# Substitutions in a minibinder against LptE

The target was the LPS assembly lipoprotein LptE from Alphaproteobacteria.

Target sequence: MRLAPVFALAAALLTAACGFQPLYQGGADGAVRGGIAGVEVGPIADRLGQEMRNRLIERMGSGEGSDYRLDVVLNTETEGFGIRSDAAATQEQMILTAAIRLTPIGTDTPVIEDTLRARTSYDLVLSDYATVAEREDAARRLAFELAERIHRRLALYFNQKDKEKTGQ

Starting binder sequence: SEEERIERLEARLAFLERVIEILEDQIAKHAEDPSAPPEDRRQAEANLAQARAEYEANRARLEEILA

In silico complex, binder last:
């Protein structure tokens, strides 16, 4: 089952509570799904980028991706805090930043340029080996979180584009 | 309008500055990690060269408008 229907199911539950139509009516949902299937995800640097790219491709579906190119540049940063009496940090925060660009193929004018950030914190009282593993796990979790947010950003764009096309 | 064009170019330059900073940091991290695959560094350097070229092209366009 594609992940887009899962997100729209959650939105449909909210619309029932608020009294507006579910987002999964065939016209709007089909236009968003069709738009996303037309997106080719470019290479993303490093192992973490390869993991994010694989997640994005899973979410985009099995289409050829011939209408748009999505480019993503990632960076991780860490910052220590929670100082002990020996001046060593007791906690670390990781921030993952993604700069994203969506460009229609055959043009040089992007339709999306944005920066997305996600963060998480964890304790540093563990061994050095455990700390390395924790950092790798945190980075992967943040990359998957940003992949989901990128997918939602694309869905928003294609939904807005469909509304402008249909005069709604 | 010319104001909208200027604002779009300024926003693009700011975005490209962020991309360049990210790529420079990636390259610095690769230089510090001897286990990092050489292909990842080469790709980051290629991406940086492209981002810098795009930045200069957009900066030149903005300067032309403001002249």
């Amino acid at each position: 089952m594609r992940l887009a229907p899962v997100f729209a199911l959650a939105a449909a539950l909210l619309t029932a509570a608020c009294g507006f139509q579910p987002l999964y009516q065939g016209g709007a949902d089909g236009a968003v799904r069709g738009g996303i299937a037309g997106v080719e995800v470019g290479p993303i640097a490093d192992r973490l980028g390869q993991e994010m790219r694989n997640r994005l491709i899973e979410r985009m579906g099995s289409g050829e991706g011939s209408d748009y190119r999505l480019d993503v540049v990632l960076n991780t940063e860490t910052e220590g805090f929670g100082i002990r009496s020996d001046a060593a940090a007791t906690q670390e925060q990781m921030i993952l930043t993604a700069a994203i660009r969506l460009t229609p193929i055959g043009t040089d004018t992007p339709v999306i340029e944005d920066t997305l950030r996600a963060r998480t914190s964890y304790d540093l009282v563990l061994s050095d080996y455990a700390t390395v593993a924790e950092r790798e796990d945190a980075a992967r979790r943040l990359a998957f979180e940003l992949a989901e947010r990128i997918h939602r950003r694309l869905a928003l764009y294609f939904n807005q584009k469909d509304k402008e096309k249909t005069g709604q | 309008s010319e104001e909208e064009r200027i604002e779009r170019l300024e926003a693009r330059l700011a975005f490209l500055e962020r991309v360049i900073e990210i790529l420079e940091d990636q390259i610095a991290k690769h230089a510090e990690d001897p286990s990092a695959p050489p292909e990842d560094r080469r790709q980051a350097e290629a991406n940086l060269a492209q981002a810098r070229a795009e930045y200069e092209a957009n900066r030149a366009r903005l300067e032309e408008i403001l002249a």

Every structure and every effect on binding described here was predicted by computation, not measured.

## R12→V/D40→Q

In the predictions, R12→V/D40→Q seemed to diminish affinity greatly, and the starting design remained the baseline. On the binder's first helix, R12 had formed a salt bridge with target E113 and rested against P110, close to the like-charged R101. On the second helix, D40 had lain near target D46. The variant could not be placed reliably on the target. Loss of the salt bridge may have contributed, but neither substitution was tried alone.

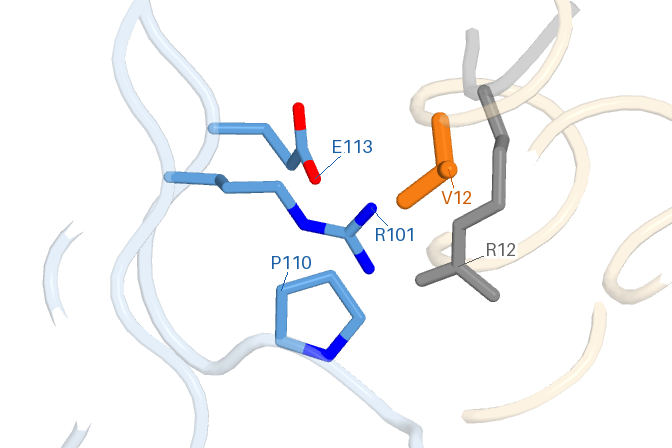
R12→V beside target R101, P110 and E113, with the old side chain in gray, the new one in orange and target residues in blue. Only one of the repeated predictions is pictured each time, with dashes for its possible hydrogen bonds; a bond that most other predictions lack is treated as absent in the text.

## R12→K/Q50→N

The R12→K/Q50→N form was predicted to grip the target more tightly and became the baseline. Lysine kept the salt bridge to target E113 and stayed near R101, while giving up the contact with P110. Binder position 50 made no lasting contact in either form, so the contacts did not explain the gain.

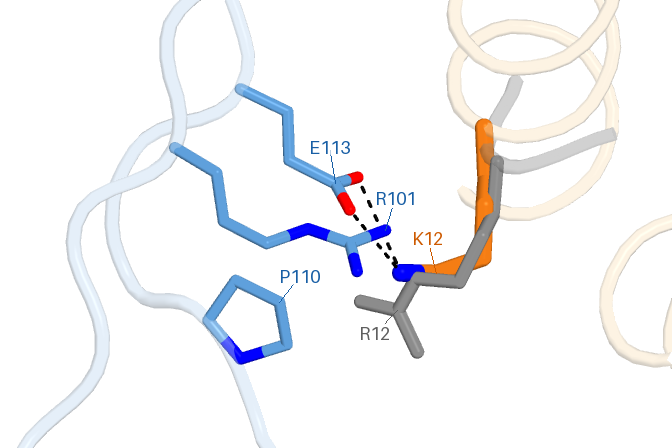
R12→K beside target R101, P110 and E113.

## Q26→K

Computed affinity following Q26→K turned out lower, and the substitution was dropped. Both side chains hydrogen-bonded to the backbone of target L74. Lysine added a salt bridge to target D46, but binder H30 lost its hydrogen bond to that same residue. The new ion pair may have displaced a more useful interaction.

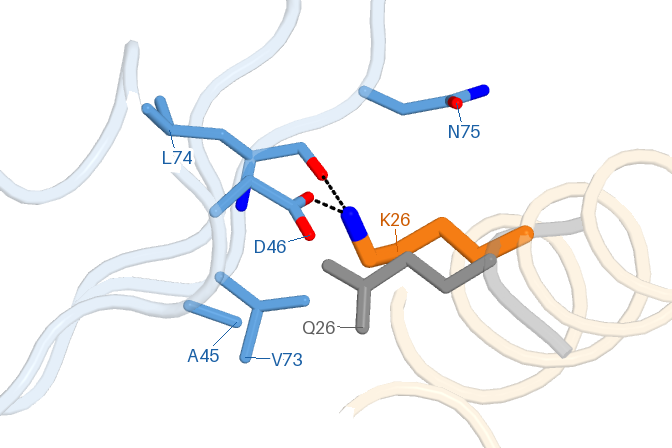
Q26→K among target A45, D46, V73, L74 and N75.

## F15→L/E54→L

Following F15→L/E54→L, the target was expected to be bound far worse than by the baseline. Binder F15, on the first helix, had lain across the strand residues A99, I100, R101, E113 and D114 of the target, and binder E54 had formed a salt bridge with R101. The variant, which had no dependable binding mode, lacked both ring and charge, so their costs could not be separated.

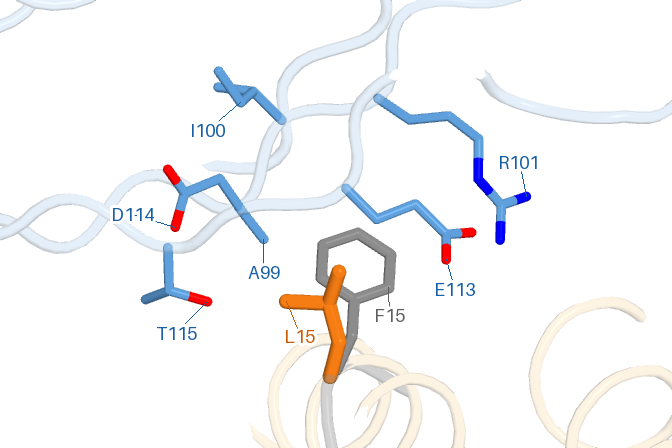
F15→L overlaid on the earlier pose, with target A99 to R101 and E113 to T115.

## F15→W/A46→E

Variant F15→W/A46→E was classed by prediction as strongly affinity-lowering and was set aside. No convincing complex emerged. Binder A46 had made no regular contact, so tryptophan may have been too bulky for the phenylalanine site, although the new glutamate could also have done harm.

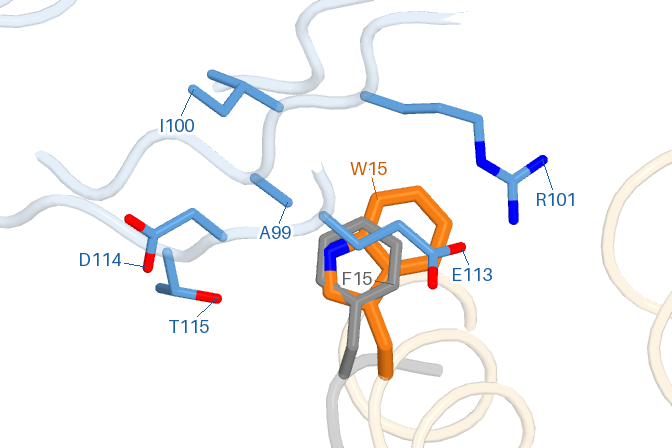
F15→W against target A99 to R101 and E113 to T115.

## R8→K/D25→N

R8→K/D25→N seemed to enhance modelled affinity, and both substitutions entered the baseline. Binder position 8 had no persistent partner before or after. Binder D25 had both touched and hydrogen-bonded to target N75, whereas asparagine kept only the packing. These contacts offered no clear reason for the improvement.

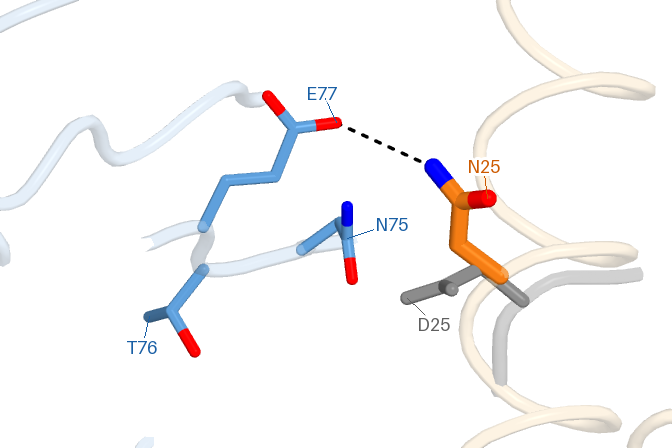
D25→N beside target N75, T76 and E77.

## F15→N

The F15→N form was computed to grip the target far less tightly and was discarded. With a small polar amide replacing the ring, the binder found no well-defined position. This single substitution suggested that the ring's broad contact with the target strands anchored the interface.

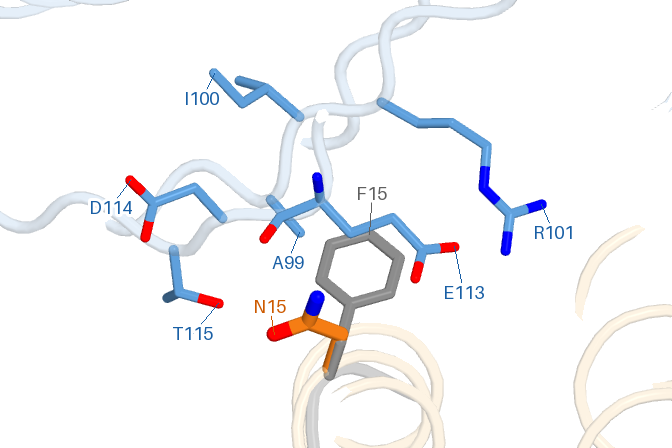
F15→N overlaid on the earlier pose, with target A99 to R101 and E113 to T115.

## K12→E/R18→S

Predicted affinity following K12→E/R18→S came out lower, leaving the baseline in place. Reversing the charge at binder position 12 exchanged its partners: glutamate formed a salt bridge with target R101 and now faced a like charge in E113. Serine at binder position 18 still touched target T115, as arginine had. Either the reversed pairing or the shorter side chain could have caused the decline.

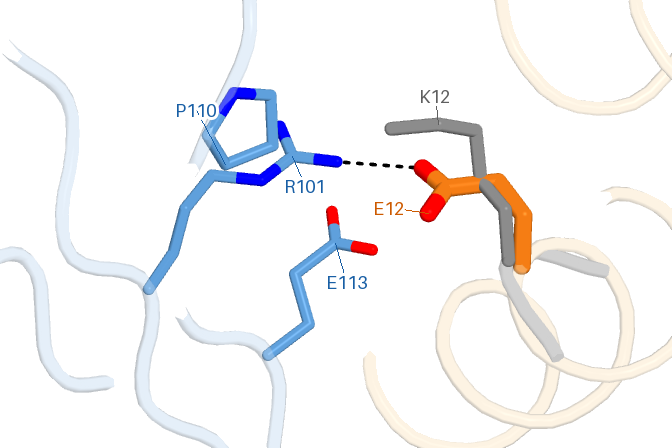
K12→E beside target R101, P110 and E113.

## F15→V/V19→I

After F15→V/V19→I, the target was predicted to be bound much worse than by the baseline, and neither substitution was kept. Binder V19 had only grazed target A99, part of the surface under F15. The variant had no reliable placement, plausibly because valine was too short to cover that surface, though isoleucine's share was unknown.

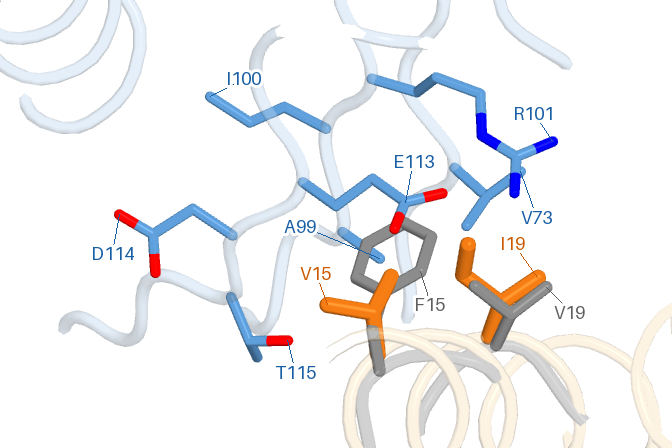
F15→V/V19→I overlaid on the earlier pose, with target V73, A99 to R101 and E113 to T115.

## Q43→L

Variant Q43→L was modelled as affinity-enhancing and became the baseline. The glutamine, on the binder's second helix, had made no sustained contact, but leucine settled against the target loop at P43, I44 and A45. A nonpolar side chain probably suited this nonpolar stretch better than an amide. Binder L23, H30 and D40 also gained packing with target V73, D46 and A45 respectively, while binder R18 lost touch with target T115.

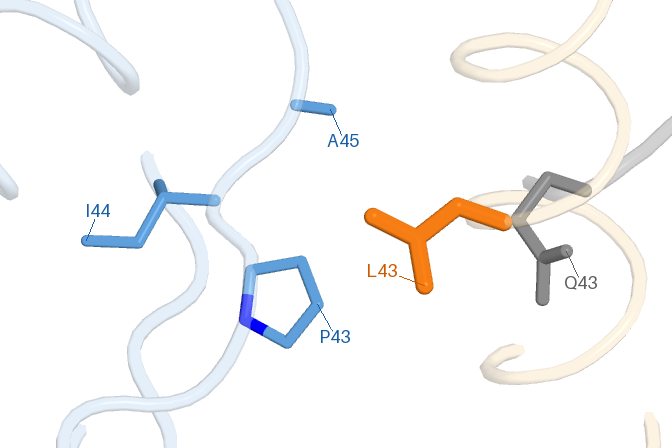
Q43→L against target P43, I44 and A45.

## N25→E

N25→E seemed to leave predicted affinity about intact and was not adopted. Glutamate lay against target N75 as asparagine had, and binder I22 picked up a contact with target T97. Since an acid was tolerated here, charge removal alone was an unlikely explanation for the earlier gain with R8→K/D25→N.

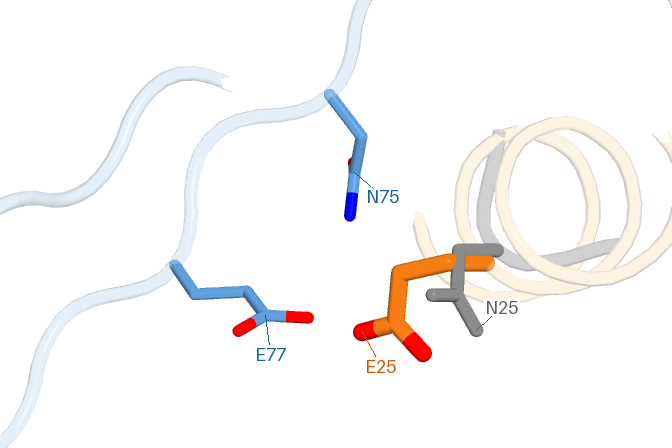
N25→E beside target N75 and E77.

## F15→E

The F15→E form was expected to hold the target far less tightly and was rejected. No trustworthy complex was obtained. Although target R101 offered a possible ionic partner, glutamate lacked the ring's flat nonpolar face and would have brought negative charge near target E113 and D114.

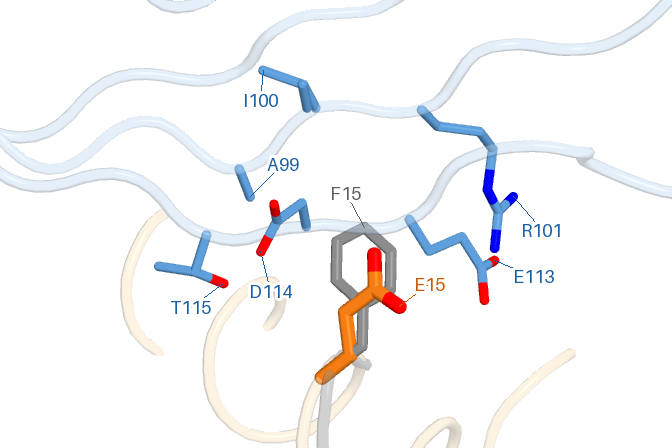
F15→E overlaid on the earlier pose, with target A99 to R101 and E113 to T115.

## A14→I/D40→E

Modelled affinity following A14→I/D40→E turned out lower, so the baseline stood. Binder position 14 had no consistent contact in either form. At binder position 40, glutamate kept the hydrogen bond to the backbone of target D46 but shifted its packing from A45 to D46, and binder L43 lost contact with target P43 and A45. The longer acid may have disturbed the leucine's fit, although its effect was not isolated.

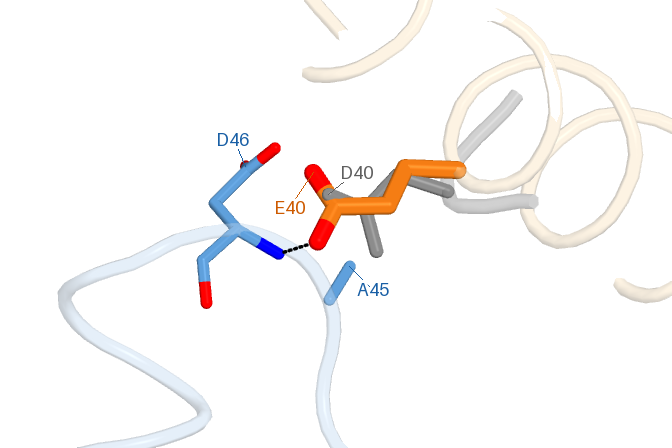
D40→E beside target A45 and D46.

## F15→L

Following F15→L, the target was computed to be bound far worse than by the baseline, which kept F15. The binder again lacked a settled position, this time with E54 still present. Hydrophobicity alone therefore appeared insufficient: a branched aliphatic group did not stand in for the flat ring.

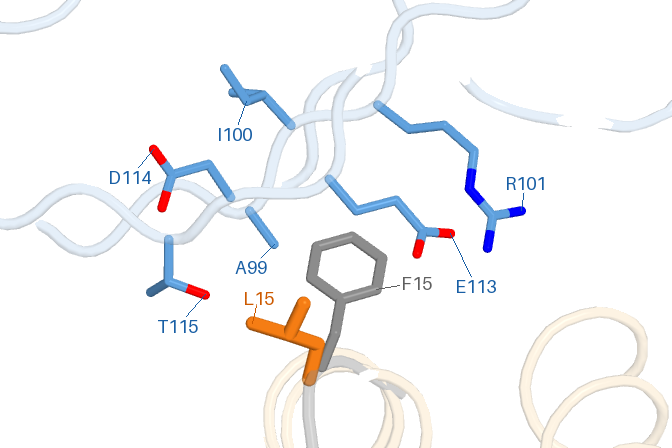
F15→L overlaid on the earlier pose, with target A99 to R101 and E113 to T115.

## F15→I/N25→Y

Variant F15→I/N25→Y was predicted to be strongly affinity-lowering and was dropped. It yielded no credible binding mode. Loss of the ring was the likelier cause, given the result with leucine, but a bulky tyrosine beside target N75 could have added to it.

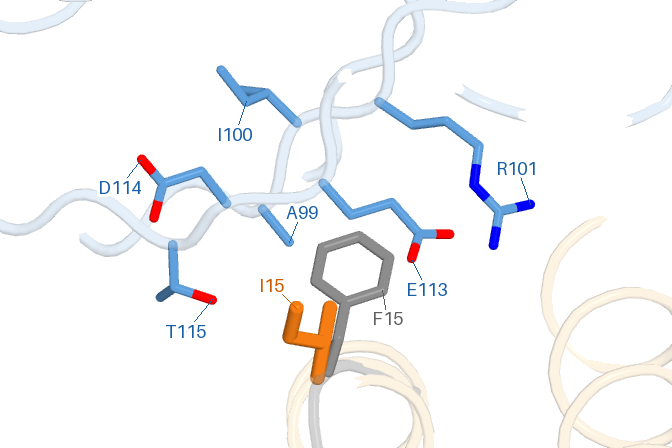
F15→I overlaid on the earlier pose, with target A99 to R101 and E113 to T115.

## N47→Q

N47→Q appeared to enhance computed affinity and was carried into the baseline. On the binder's second helix, asparagine had just brushed target V73, and the longer glutamine brushed target P43 as well. Binder R18 also regained its packing with target T115. These modest changes may have helped, but did not clearly account for the gain.

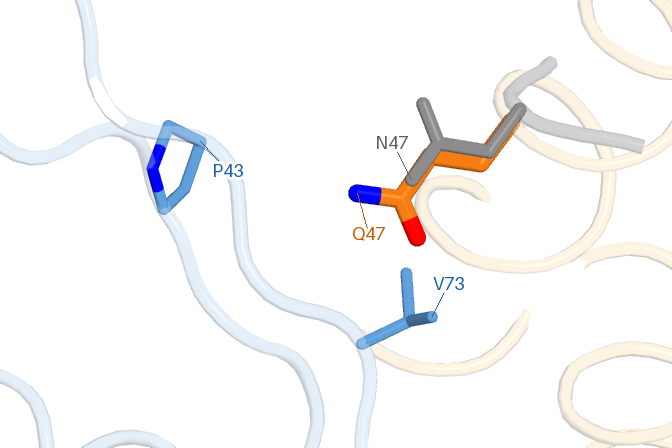
N47→Q near target P43 and V73.

## K12→Y/F15→L

The K12→Y/F15→L form was modelled as gripping the target much less tightly and was not kept. It could not be positioned with any certainty. Tyrosine removed the charge that had paired with target E113, but F15→L alone had already caused a large loss, so little could be learned about binder position 12.

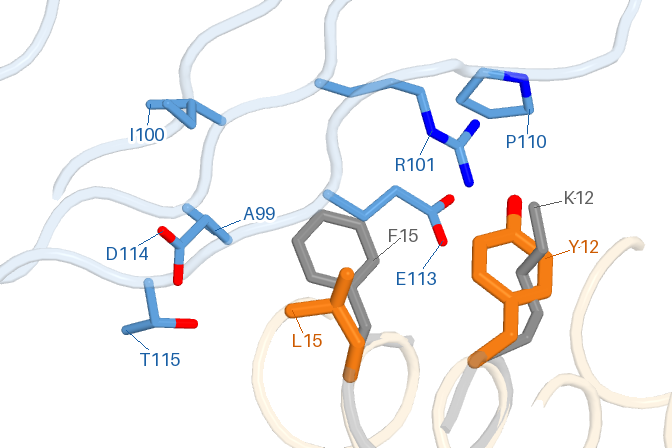
K12→Y/F15→L overlaid on the earlier pose, with target A99 to R101, P110 and E113 to T115.

## F15→Y

Predicted affinity following F15→Y turned out essentially unchanged, and the baseline retained phenylalanine. Tyrosine covered the same target residues and added a hydrogen bond to the backbone of I100, while binder I22 gained contact with target T97. The six-membered aromatic ring seemed to be what mattered. The new bond may only have repaid the cost of taking the hydroxyl out of water.

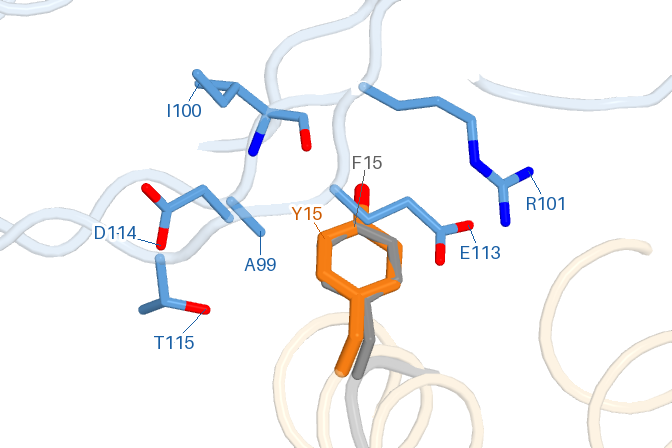
F15→Y against target A99 to R101 and E113 to T115.

## F15→D/D40→K

After F15→D/D40→K, the target was expected to be bound far worse than by the baseline, and both substitutions were discarded. Binder D40 had touched target A45 and hydrogen-bonded to the backbone of D46. Lysine might have complemented the charge of D46, but no dependable complex formed to show it. Exchanging the ring for a small acid probably dominated the result.

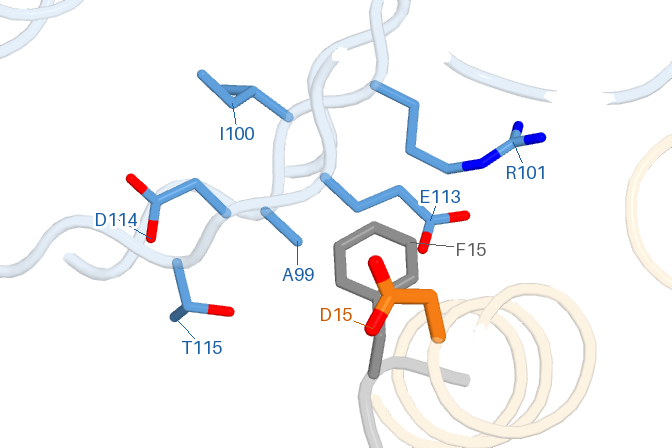
F15→D against target A99 to R101 and E113 to T115.

## The final design

The best design was the baseline established by N47→Q. It carried R8→K/R12→K/D25→N/Q43→L/N47→Q/Q50→N and was predicted to bind far better than the starting design, through a confidently modelled interface.

Final binder sequence: SEEERIEKLEAKLAFLERVIEILENQIAKHAEDPSAPPEDRRLAEAQLANARAEYEANRARLEEILA

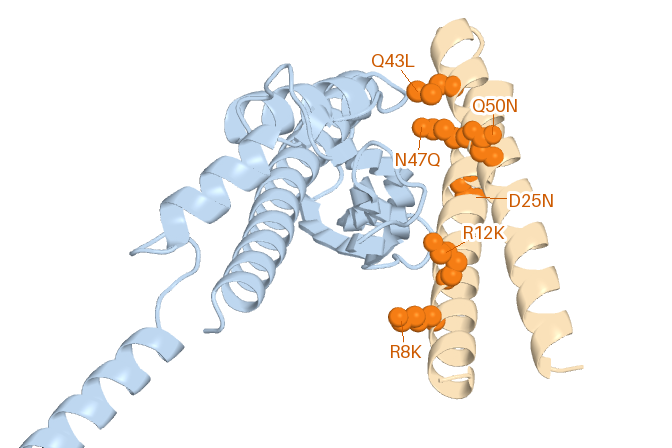
The whole final complex, with the target in pale blue, the binder in pale orange and side chains that differ from the start as orange spheres.

## What LptE wanted from a binder

Above all, the predictions favored phenylalanine or tyrosine at binder position 15, lying across target A99, I100, R101, E113 and D114. Every variant with an aliphatic, small polar or acidic residue there fared far worse, as did the one with tryptophan, though several carried a second substitution. The predictions also favored leucine at binder position 43 against the nonpolar target loop, and glutamine over asparagine at position 47.

Around these sites, the favored design paired binder K12 with target E113 and binder E54 with target R101, and set the nonpolar I22 and L23 against target V73. Binder Q26, K29 and H30 supplied hydrogen bonds to the target's L74 to T76 strand and to D46, while position 25 accepted asparagine or glutamate.

The predictions argued against lysine at binder position 26, where a new salt bridge came at the expense of an existing hydrogen bond. Less firmly, because these substitutions were made in pairs, they argued against giving up the positive charge at position 12 or replacing the short aspartate at position 40.